# Fitting a helical minibinder to a DUF1826 domain-containing protein

How can a binder cover a nonpolar patch while also suiting the polar and acidic groups around it? This site on a DUF1826 domain-containing protein is largely helical, with phenylalanine, isoleucine and alanine lying among threonines and glutamates. A 66-residue minibinder meets it with two helices.

Target sequence: MAVGSVVQGQAPTVFTTLFEPQVRMAIWSRPSPMPPDAPPPADFTAECDGRWIAPSGPAPEWLLQDIQGLGEIVAAISGCETWRARCETLTRRACPRFHQDAVPVRLIVAYEGAGPEWAFAGEIGEDLDGRNISTRRRVRTLHPGDVAVMKGTAPGWEAWPAFPEVLHRSPPAGRRAPRRVLTIDAASA

Starting binder sequence: MSEDDEDERYLKLLEELEEVFEEFLTKLERQLKGLESDPGSDPAQIERVKKHIERIKRRIRRVRER

A model of the two together, with the target as the first chain:
Amino acid sequence: MAVGSVVQGQAPTVFTTLFEPQVRMAIWSRPSPMPPDAPPPADFTAECDGRWIAPSGPAPEWLLQDIQGLGEIVAAISGCETWRARCETLTRRACPRFHQDAVPVRLIVAYEGAGPEWAFAGEIGEDLDGRNISTRRRVRTLHPGDVAVMKGTAPGWEAWPAFPEVLHRSPPAGRRAPRRVLTIDAASA
Amino acid sequence: MSEDDEDERYLKLLEELEEVFEEFLTKLERQLKGLESDPGSDPAQIERVKKHIERIKRRIRRVRER
């Protein structure tokens, strides 16, 4: 059985599939760790220098625990000692076009609002202005709480030319439907 | 959420991390064995995988010590 370029699972061990060159993104489907009545945290950053998480300010314990676990996973995938996390409230659509990130590996979780949209590159076309013309049925959306780890275009991953590339973009956002998004990058080698 | 609930969540997180790291280690050790048995392998890649394995082992030890 061939492993596809996107692998989804119900446990964080799904991320071991990223060691297969053809796997471009792995998704851990999980219930959101955000408590139902939790107030939205302020935007902040956190980083770990091999031993500690160093948040830029106060944050709720559920978020710090989630960031700590996810950061350790990203660093373990990357073979790096350090990682950086950024938690942001987005009220505008940040990256509307389907793309790949210019980093080796990126982790994204949406705690509130729609998660990133993703599609296979072969299912997406562009108009003359470079806009994506794929139908919505071919665009998939990550649900709140889902964890996606995506390989990017930076050196460190071999291309698998026979396998379709995976692209992602920001979903719609606005003041009435804000997104609360965690991004974690491993430090470069 | 009570302190007992937070402690239970933290312990479950540690168990999940250990499982993930053990599987990463298994995959990396298999990769290393394949590289070492192939005379065409890039020595720099072998060294990168060895360092990666050592970092995973260190992470497993830290999880187990908590």

All structures and binding effects here are model predictions, and experiments might show something different. Each mutant is made from the working design, the best one so far, and is compared with it. Substitutions are always in the binder.

## 1. K27->E

Binder K27, in the first helix, lies against target T16 and F19 and forms a salt bridge with target E20. What does reversing its charge do?

Predicted binding is stronger, and the mutant becomes the working design. E27 still touches T16 and F19, although it now sits near the like charge of E20. Elsewhere, binder E23 gains a hydrogen bond to target T16, binder Q31 gains one to the F19 backbone, and binder L13 meets target Q68. These additions may outweigh the lost salt bridge.

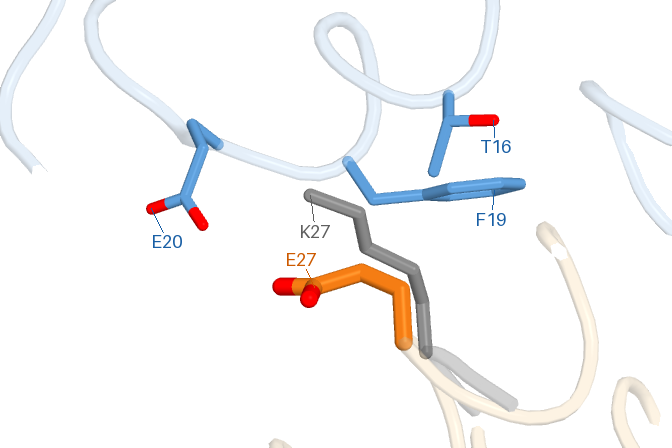
K27->E beside target T16, F19 and E20, with the old side chain gray, the new one orange and target residues blue. Each close-up shows one of several predicted models, with close polar atoms joined by dashes; only those that persist from model to model count as bonds in the text.

## 2. E23->L

One turn earlier, binder E23 rests on target T13 and hydrogen-bonds to target T16. How does a nonpolar leucine compare?

Predicted binding is about the same, so E23 stays. L23 keeps the T13 contact, but its side chain cannot hydrogen-bond. The glutamate's bond to T16 may therefore be worth little on balance.

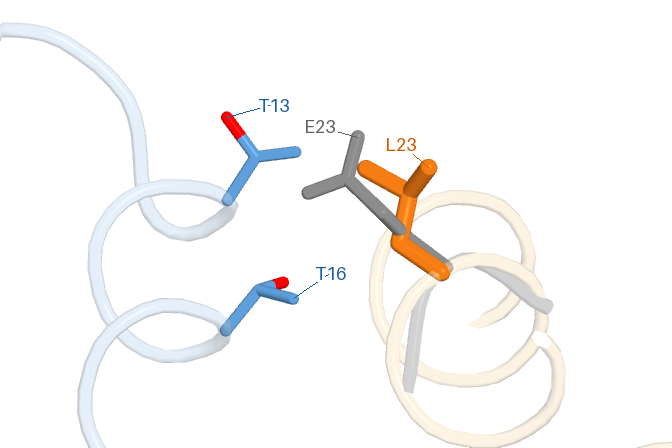
E23->L with target T13 and T16.

## 3. R58->K

In the second helix, binder R58 forms a salt bridge with target E81. Does it matter if lysine supplies the positive charge?

The prediction is essentially unchanged, and the substitution is set aside. K58 has no steady contact with the target, and binder R9 leaves target Q65. The bridge seems dispensable, as ion pairs competing with water often are.

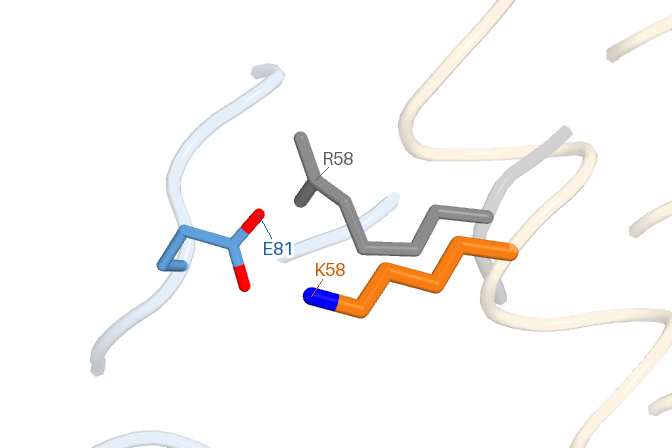
R58->K with target E81.

## 4. E23->S

Binder E23 still contacts target T13 and hydrogen-bonds to target T16. What happens with the much shorter serine?

This mutant comes out ahead in the prediction, so the working design now carries K27->E/E23->S. S23 preserves both interactions, while binder L13 loses target Q68. Serine may provide the hydrogen bond more cheaply, with less flexibility to give up and no charge to pull out of water. Leucine also removes the charge but cannot make the bond, which could explain why it brings no gain.

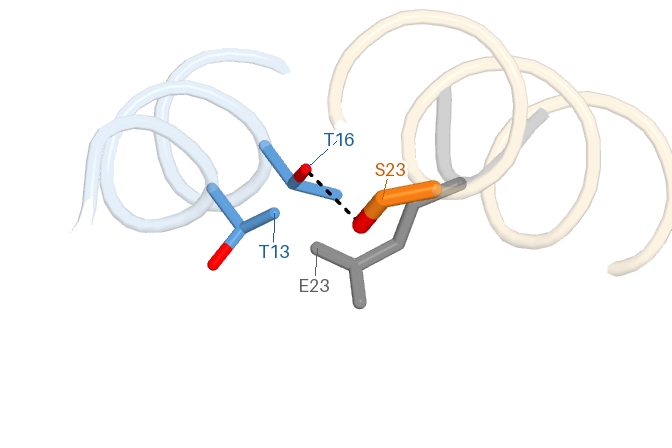
E23->S with target T13 and T16.

## 5. S23->P

Binder S23 touches target T13 and hydrogen-bonds to target T16 from within the first helix. How does proline fare in its place?

It is expected to give a far weaker binder, and serine is retained. P23 touches T16 without the hydrogen bond or the T13 contact. Binder R9 and Y10 find new partners, but binder I56 and R59 lose their packing against target A76. Proline lacks a backbone amide hydrogen, so it probably distorts the helix and shifts the whole binder.

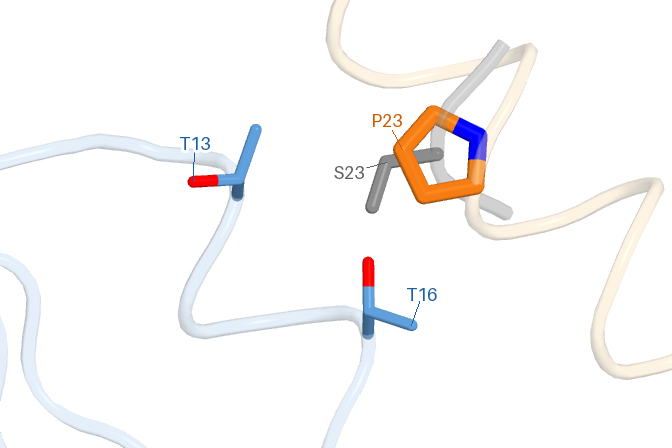
S23->P with target T13 and T16.

## 6. R62->K

Late in the second helix, binder R62 bridges to target E81 while lying near the positive target R51. What follows from a change to lysine?

The two designs are about level in the prediction, and R62 stays. K62 only grazes target G50. Binder E16 meets target W28, and binder R66 moves clear of R51. Losing an attraction and easing repulsion may roughly cancel.

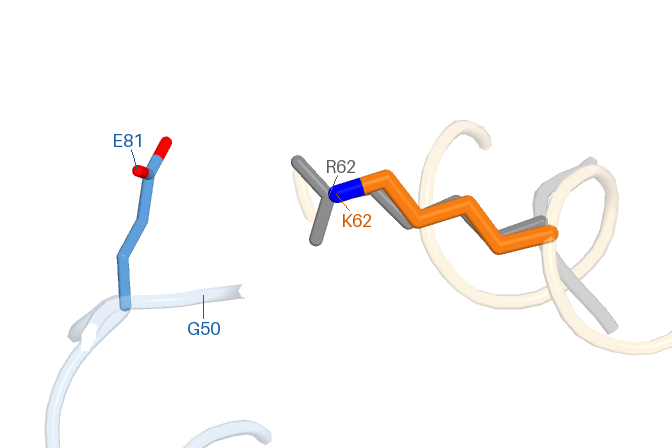
R62->K with target G50 and E81.

## 7. R59->I

Binder R59, in the second helix, lies across target A75 and A76, bridges to target E72 and hydrogen-bonds to the backbone of target C80. What does isoleucine do here?

The mutant is a poorer predicted binder and is dropped. I59 keeps the alanine contacts but makes neither polar interaction, although binder R62 picks up a bridge to E72. A branched hydrocarbon may screen nearby polar groups from water without offering them a partner.

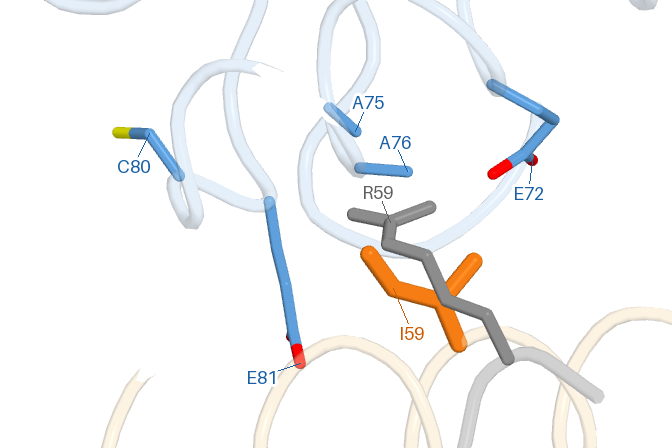
R59->I with target E72, A75, A76, C80 and E81.

## 8. H52->L

From the second helix, binder H52 touches target F19 and G79 and hydrogen-bonds to the backbone of target A76 and I77. What is the effect of exchanging its ring for leucine?

Predicted binding hardly moves, and histidine is kept. L52 only brushes the target from A76 to G79. Binder L13 gains target Q65, and binder R66 bonds to the backbone of target R51. These gains may compensate, or the histidine's bonds may contribute less than they appear to.

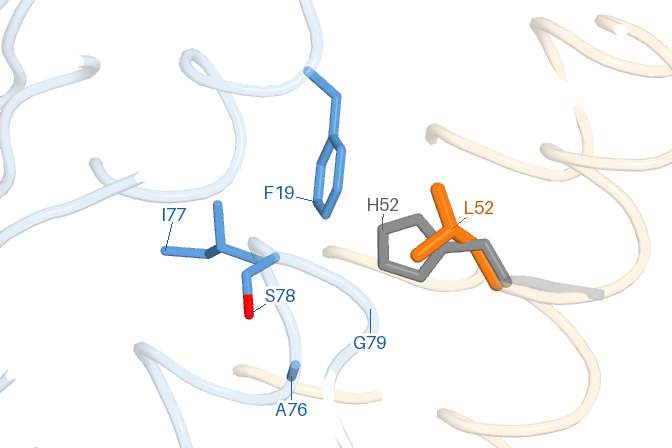
H52->L with target F19, A76, I77, S78 and G79.

## 9. R59->F

Binder R59 combines packing on target A75 and A76 with polar links to target E72 and C80. How does an aromatic ring compare?

The mutant falls far behind in the prediction and is not carried forward. Like isoleucine, F59 touches the alanines and loses the polar links. A large, rigid, nonpolar group is probably even harder to accommodate beside E72 and the C80 backbone, though the contacts alone do not explain the size of the drop.

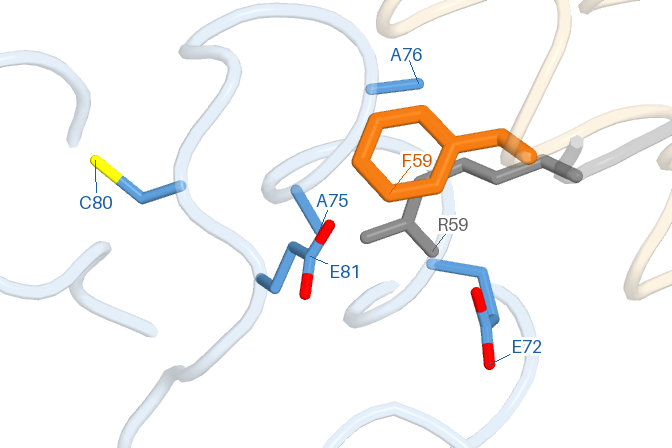
R59->F with target E72, A75, A76, C80 and E81.

## 10. V20->Q

Binder V20, in the first helix, sits against target P12 and T13. What comes of placing a longer, polar glutamine there?

Predicted binding is much weaker, so valine remains. Q20 hydrogen-bonds to the backbone of P12 and T13 but packs only against T13. Binder L17, F21 and S23 lose contact with target G69, E72 and T13 respectively, while binder D7 and Y10 reach target R51. The longer side chain appears to push the helix out of its close fit, at a cost the new bonds do not repay.

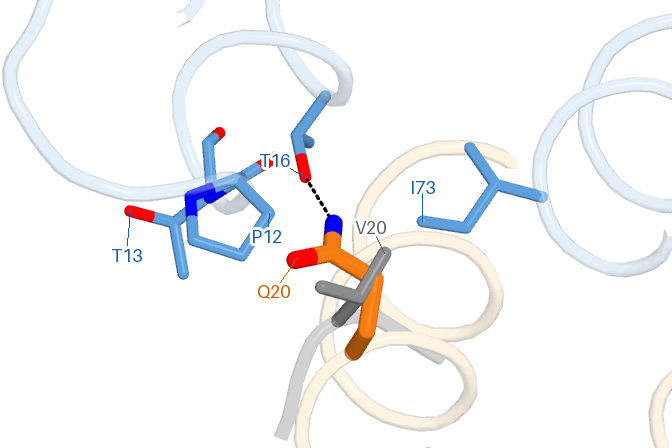
V20->Q with target P12, T13, T16 and I73.

## 11. R62->N

Binder R62 is drawn to target E81 and lies near the like charge of target R51. What if a neutral asparagine replaces it?

There is no clear change in predicted binding, and the working design stands. N62 has only a glancing contact with R51, and binder E16 gains target W28. Together with the lysine mutant, this suggests that position 62 contributes little overall.

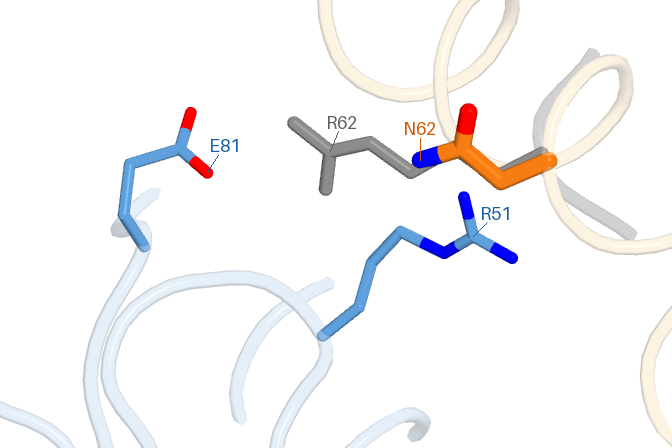
R62->N with target R51 and E81.

## 12. L28->V

Binder L28, in the first helix, leans on target F19. Does a smaller hydrophobic side chain make a difference?

The mutant is expected to be a weaker binder, so leucine is kept. V28 still reaches F19, but binder I56 loses target A76 and binder R59 loses target A75, while binder R62 gains a bond to the target G50 backbone. Valine is shorter and less suited to helices, and it may alter how the two helices sit together on the target.

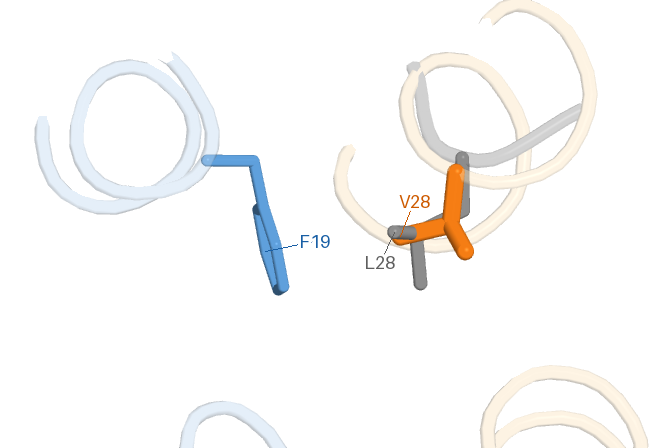
L28->V with target F19.

## 13. L17->M

Binder L17, in the first helix, covers target G69, E72 and I73. How does the more flexible methionine perform?

It roughly ties in the prediction and is not adopted. M17 keeps G69 and E72 but loses I73, and binder R62 loses its bridge to target E81. Binder R9, L13 and E16 gain contacts with target W62, Q65 and W28 respectively. A similarly sized nonpolar residue seems acceptable, with small gains and losses balancing.

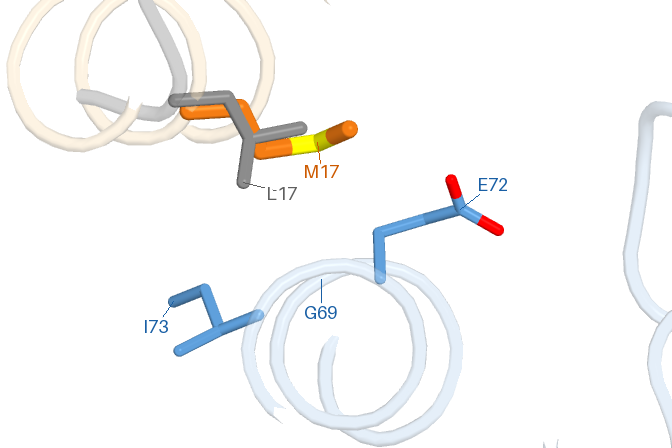
L17->M with target G69, E72 and I73.

## 14. R59->S

Binder R59 spans target A75 and A76 and makes polar contacts with target E72 and C80. What happens when it is cut back to serine?

Predicted binding stays about the same, and arginine remains. S59 scarcely reaches E72 and A76. Binder R55 takes over bonding to the C80 backbone, and binder F21 gains target I73, though binder L17 loses E72. Arginine's interactions thus seem replaceable. The trouble with isoleucine and phenylalanine is more likely their nonpolar bulk, whereas serine leaves room for water and neighbouring side chains.

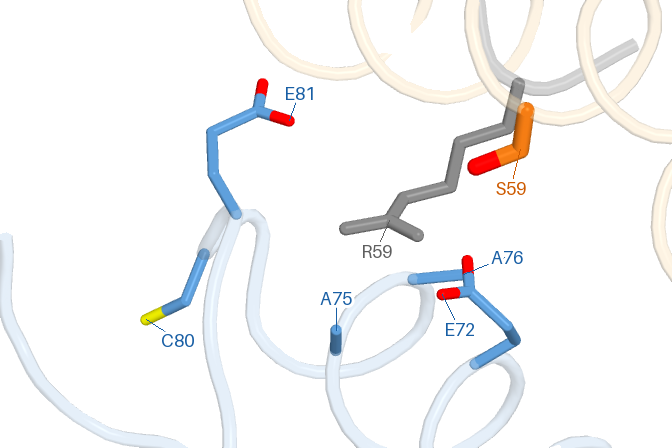
R59->S with target E72, A75, A76, C80 and E81.

## 15. R9->S

Early in the first helix, binder R9 rests against target Q65. What does serine do at this position?

The mutant is neither ahead nor behind in the prediction, so R9 stays. S9 makes a backbone hydrogen bond with Q65. Binder E16 gains target P12 and W28, and binder Q31 settles against target F19. The long arginine side chain probably adds little at this edge of the interface.

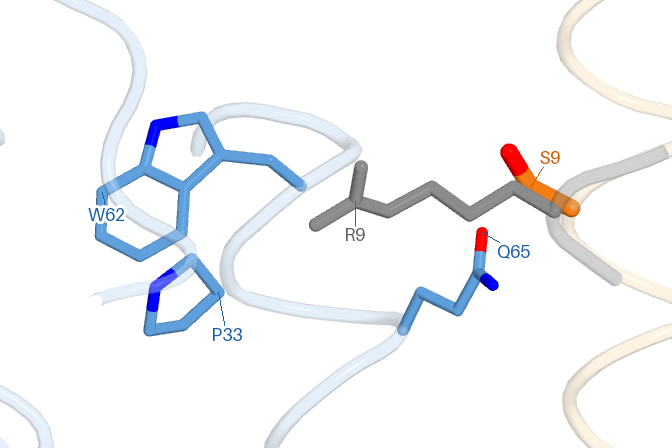
R9->S with target P33, W62 and Q65.

## 16. R55->M

Binder R55, in the second helix, touches target G79 and hydrogen-bonds to its backbone. How does an uncharged methionine compare?

Predicted binding is comparable, and the working design is unchanged. M55 lies against target A76 and G79, while binder R59 gains a bridge to target E81 and loses target A75. The added packing and bridge may offset the missing hydrogen bond.

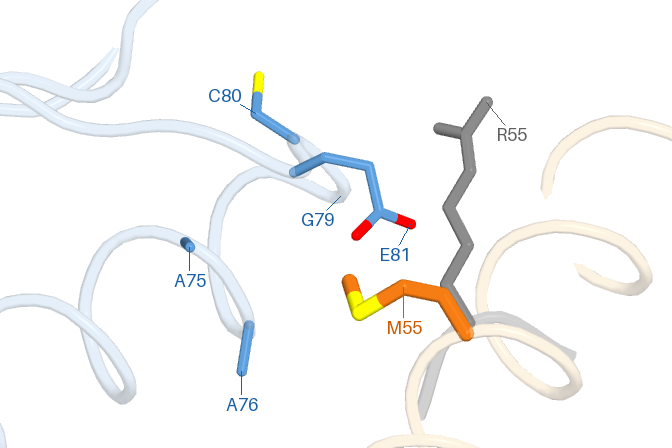
R55->M with target A75, A76, G79, C80 and E81.

## 17. E16->Y

Binder E16, in the first helix, makes only faint contact with target W28. What does a large aromatic tyrosine change?

It makes no appreciable difference to predicted binding and is left out. Y16 rests on target P12, and binder L13 gains target Q68. These contacts may be too peripheral to add much.

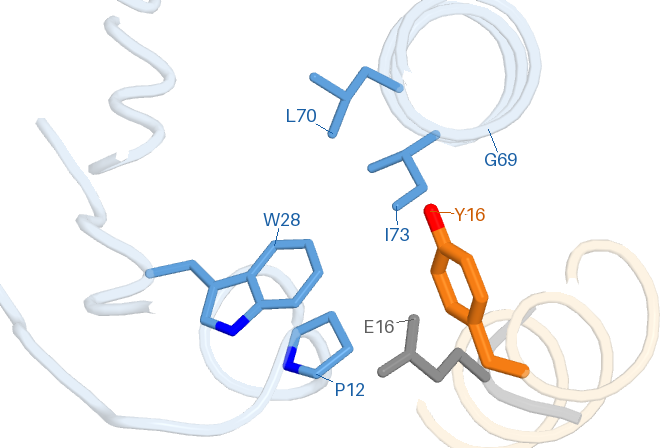
E16->Y with target P12, W28, G69, L70 and I73.

## 18. E27->L

Binder E27 lies against target T16 and F19. How does leucine fare next to this threonine and aromatic ring?

The mutant is a far poorer predicted binder, and glutamate stays. L27 touches the same residues, but binder Q31 loses its bond to the F19 backbone, binder S23 loses target T13, and binder R62 loses its bridge to target E81. Lysine, glutamate and leucine all reach T16 and F19, yet the Q31 bond appears only with glutamate. Its advantage may lie in how it positions its neighbours, since its own contacts do not explain the result.

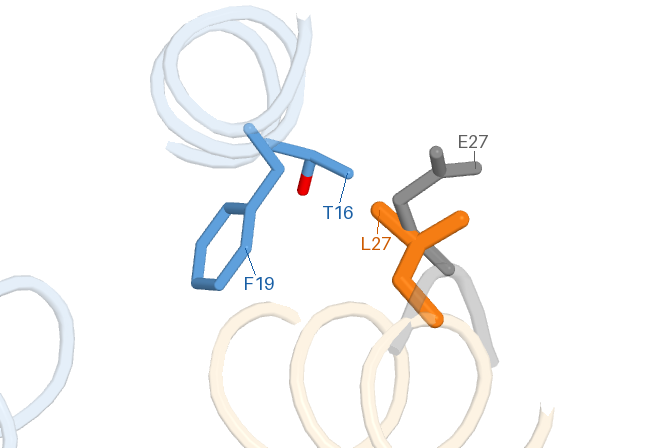
E27->L with target T16 and F19.

## What does this target want from a binder?

The best design overall carries K27->E/E23->S and is expected to be a far stronger binder than the starting design, with a confidently predicted interface.

Final binder sequence: MSEDDEDERYLKLLEELEEVFESFLTELERQLKGLESDPGSDPAQIERVKKHIERIKRRIRRVRER

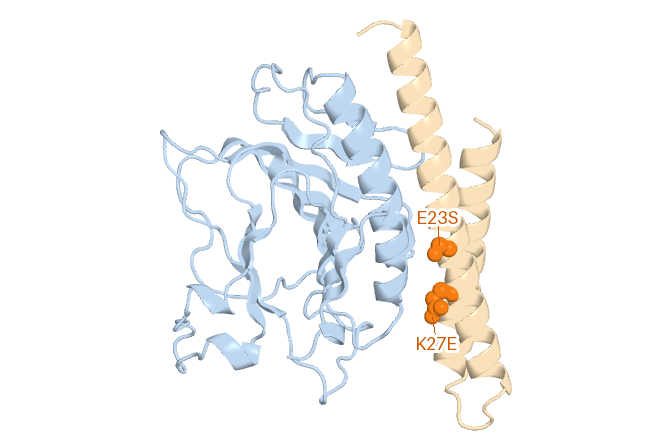
The final complex, with the target pale blue, the binder pale orange and the side chains changed by K27->E/E23->S as orange spheres.

In the modelled complex, binder L17, V20, F21, F24 and L28 form a nonpolar stripe along the first helix, joined by I56 from the second. Together they cover the target around P12, T13, F19, I73 and A76. The predictions favor compact valine over glutamine at 20 and leucine over valine at 28, and they accept leucine or methionine at 17. The roles of F21, F24 and I56 are inferred from contacts alone.

Beside that stripe, near target T13, T16 and F19, the predictions favor a small hydrogen-bonding serine at binder position 23 and glutamate at 27, even though lysine there can pair with target E20. Position 59 suits a polar residue, either arginine or serine. Binder positions 9, 16, 52, 55, 58 and 62 tolerate the substitutions tried, so their individual side-chain contacts appear to matter less.

The predicted penalties are largest for proline at 23, glutamine at 20, leucine at 27 and phenylalanine at 59, with smaller ones for isoleucine at 59 and valine at 28. Overall, the predictions favor a closely seated nonpolar stripe flanked by polar side chains at 23, 27 and 59.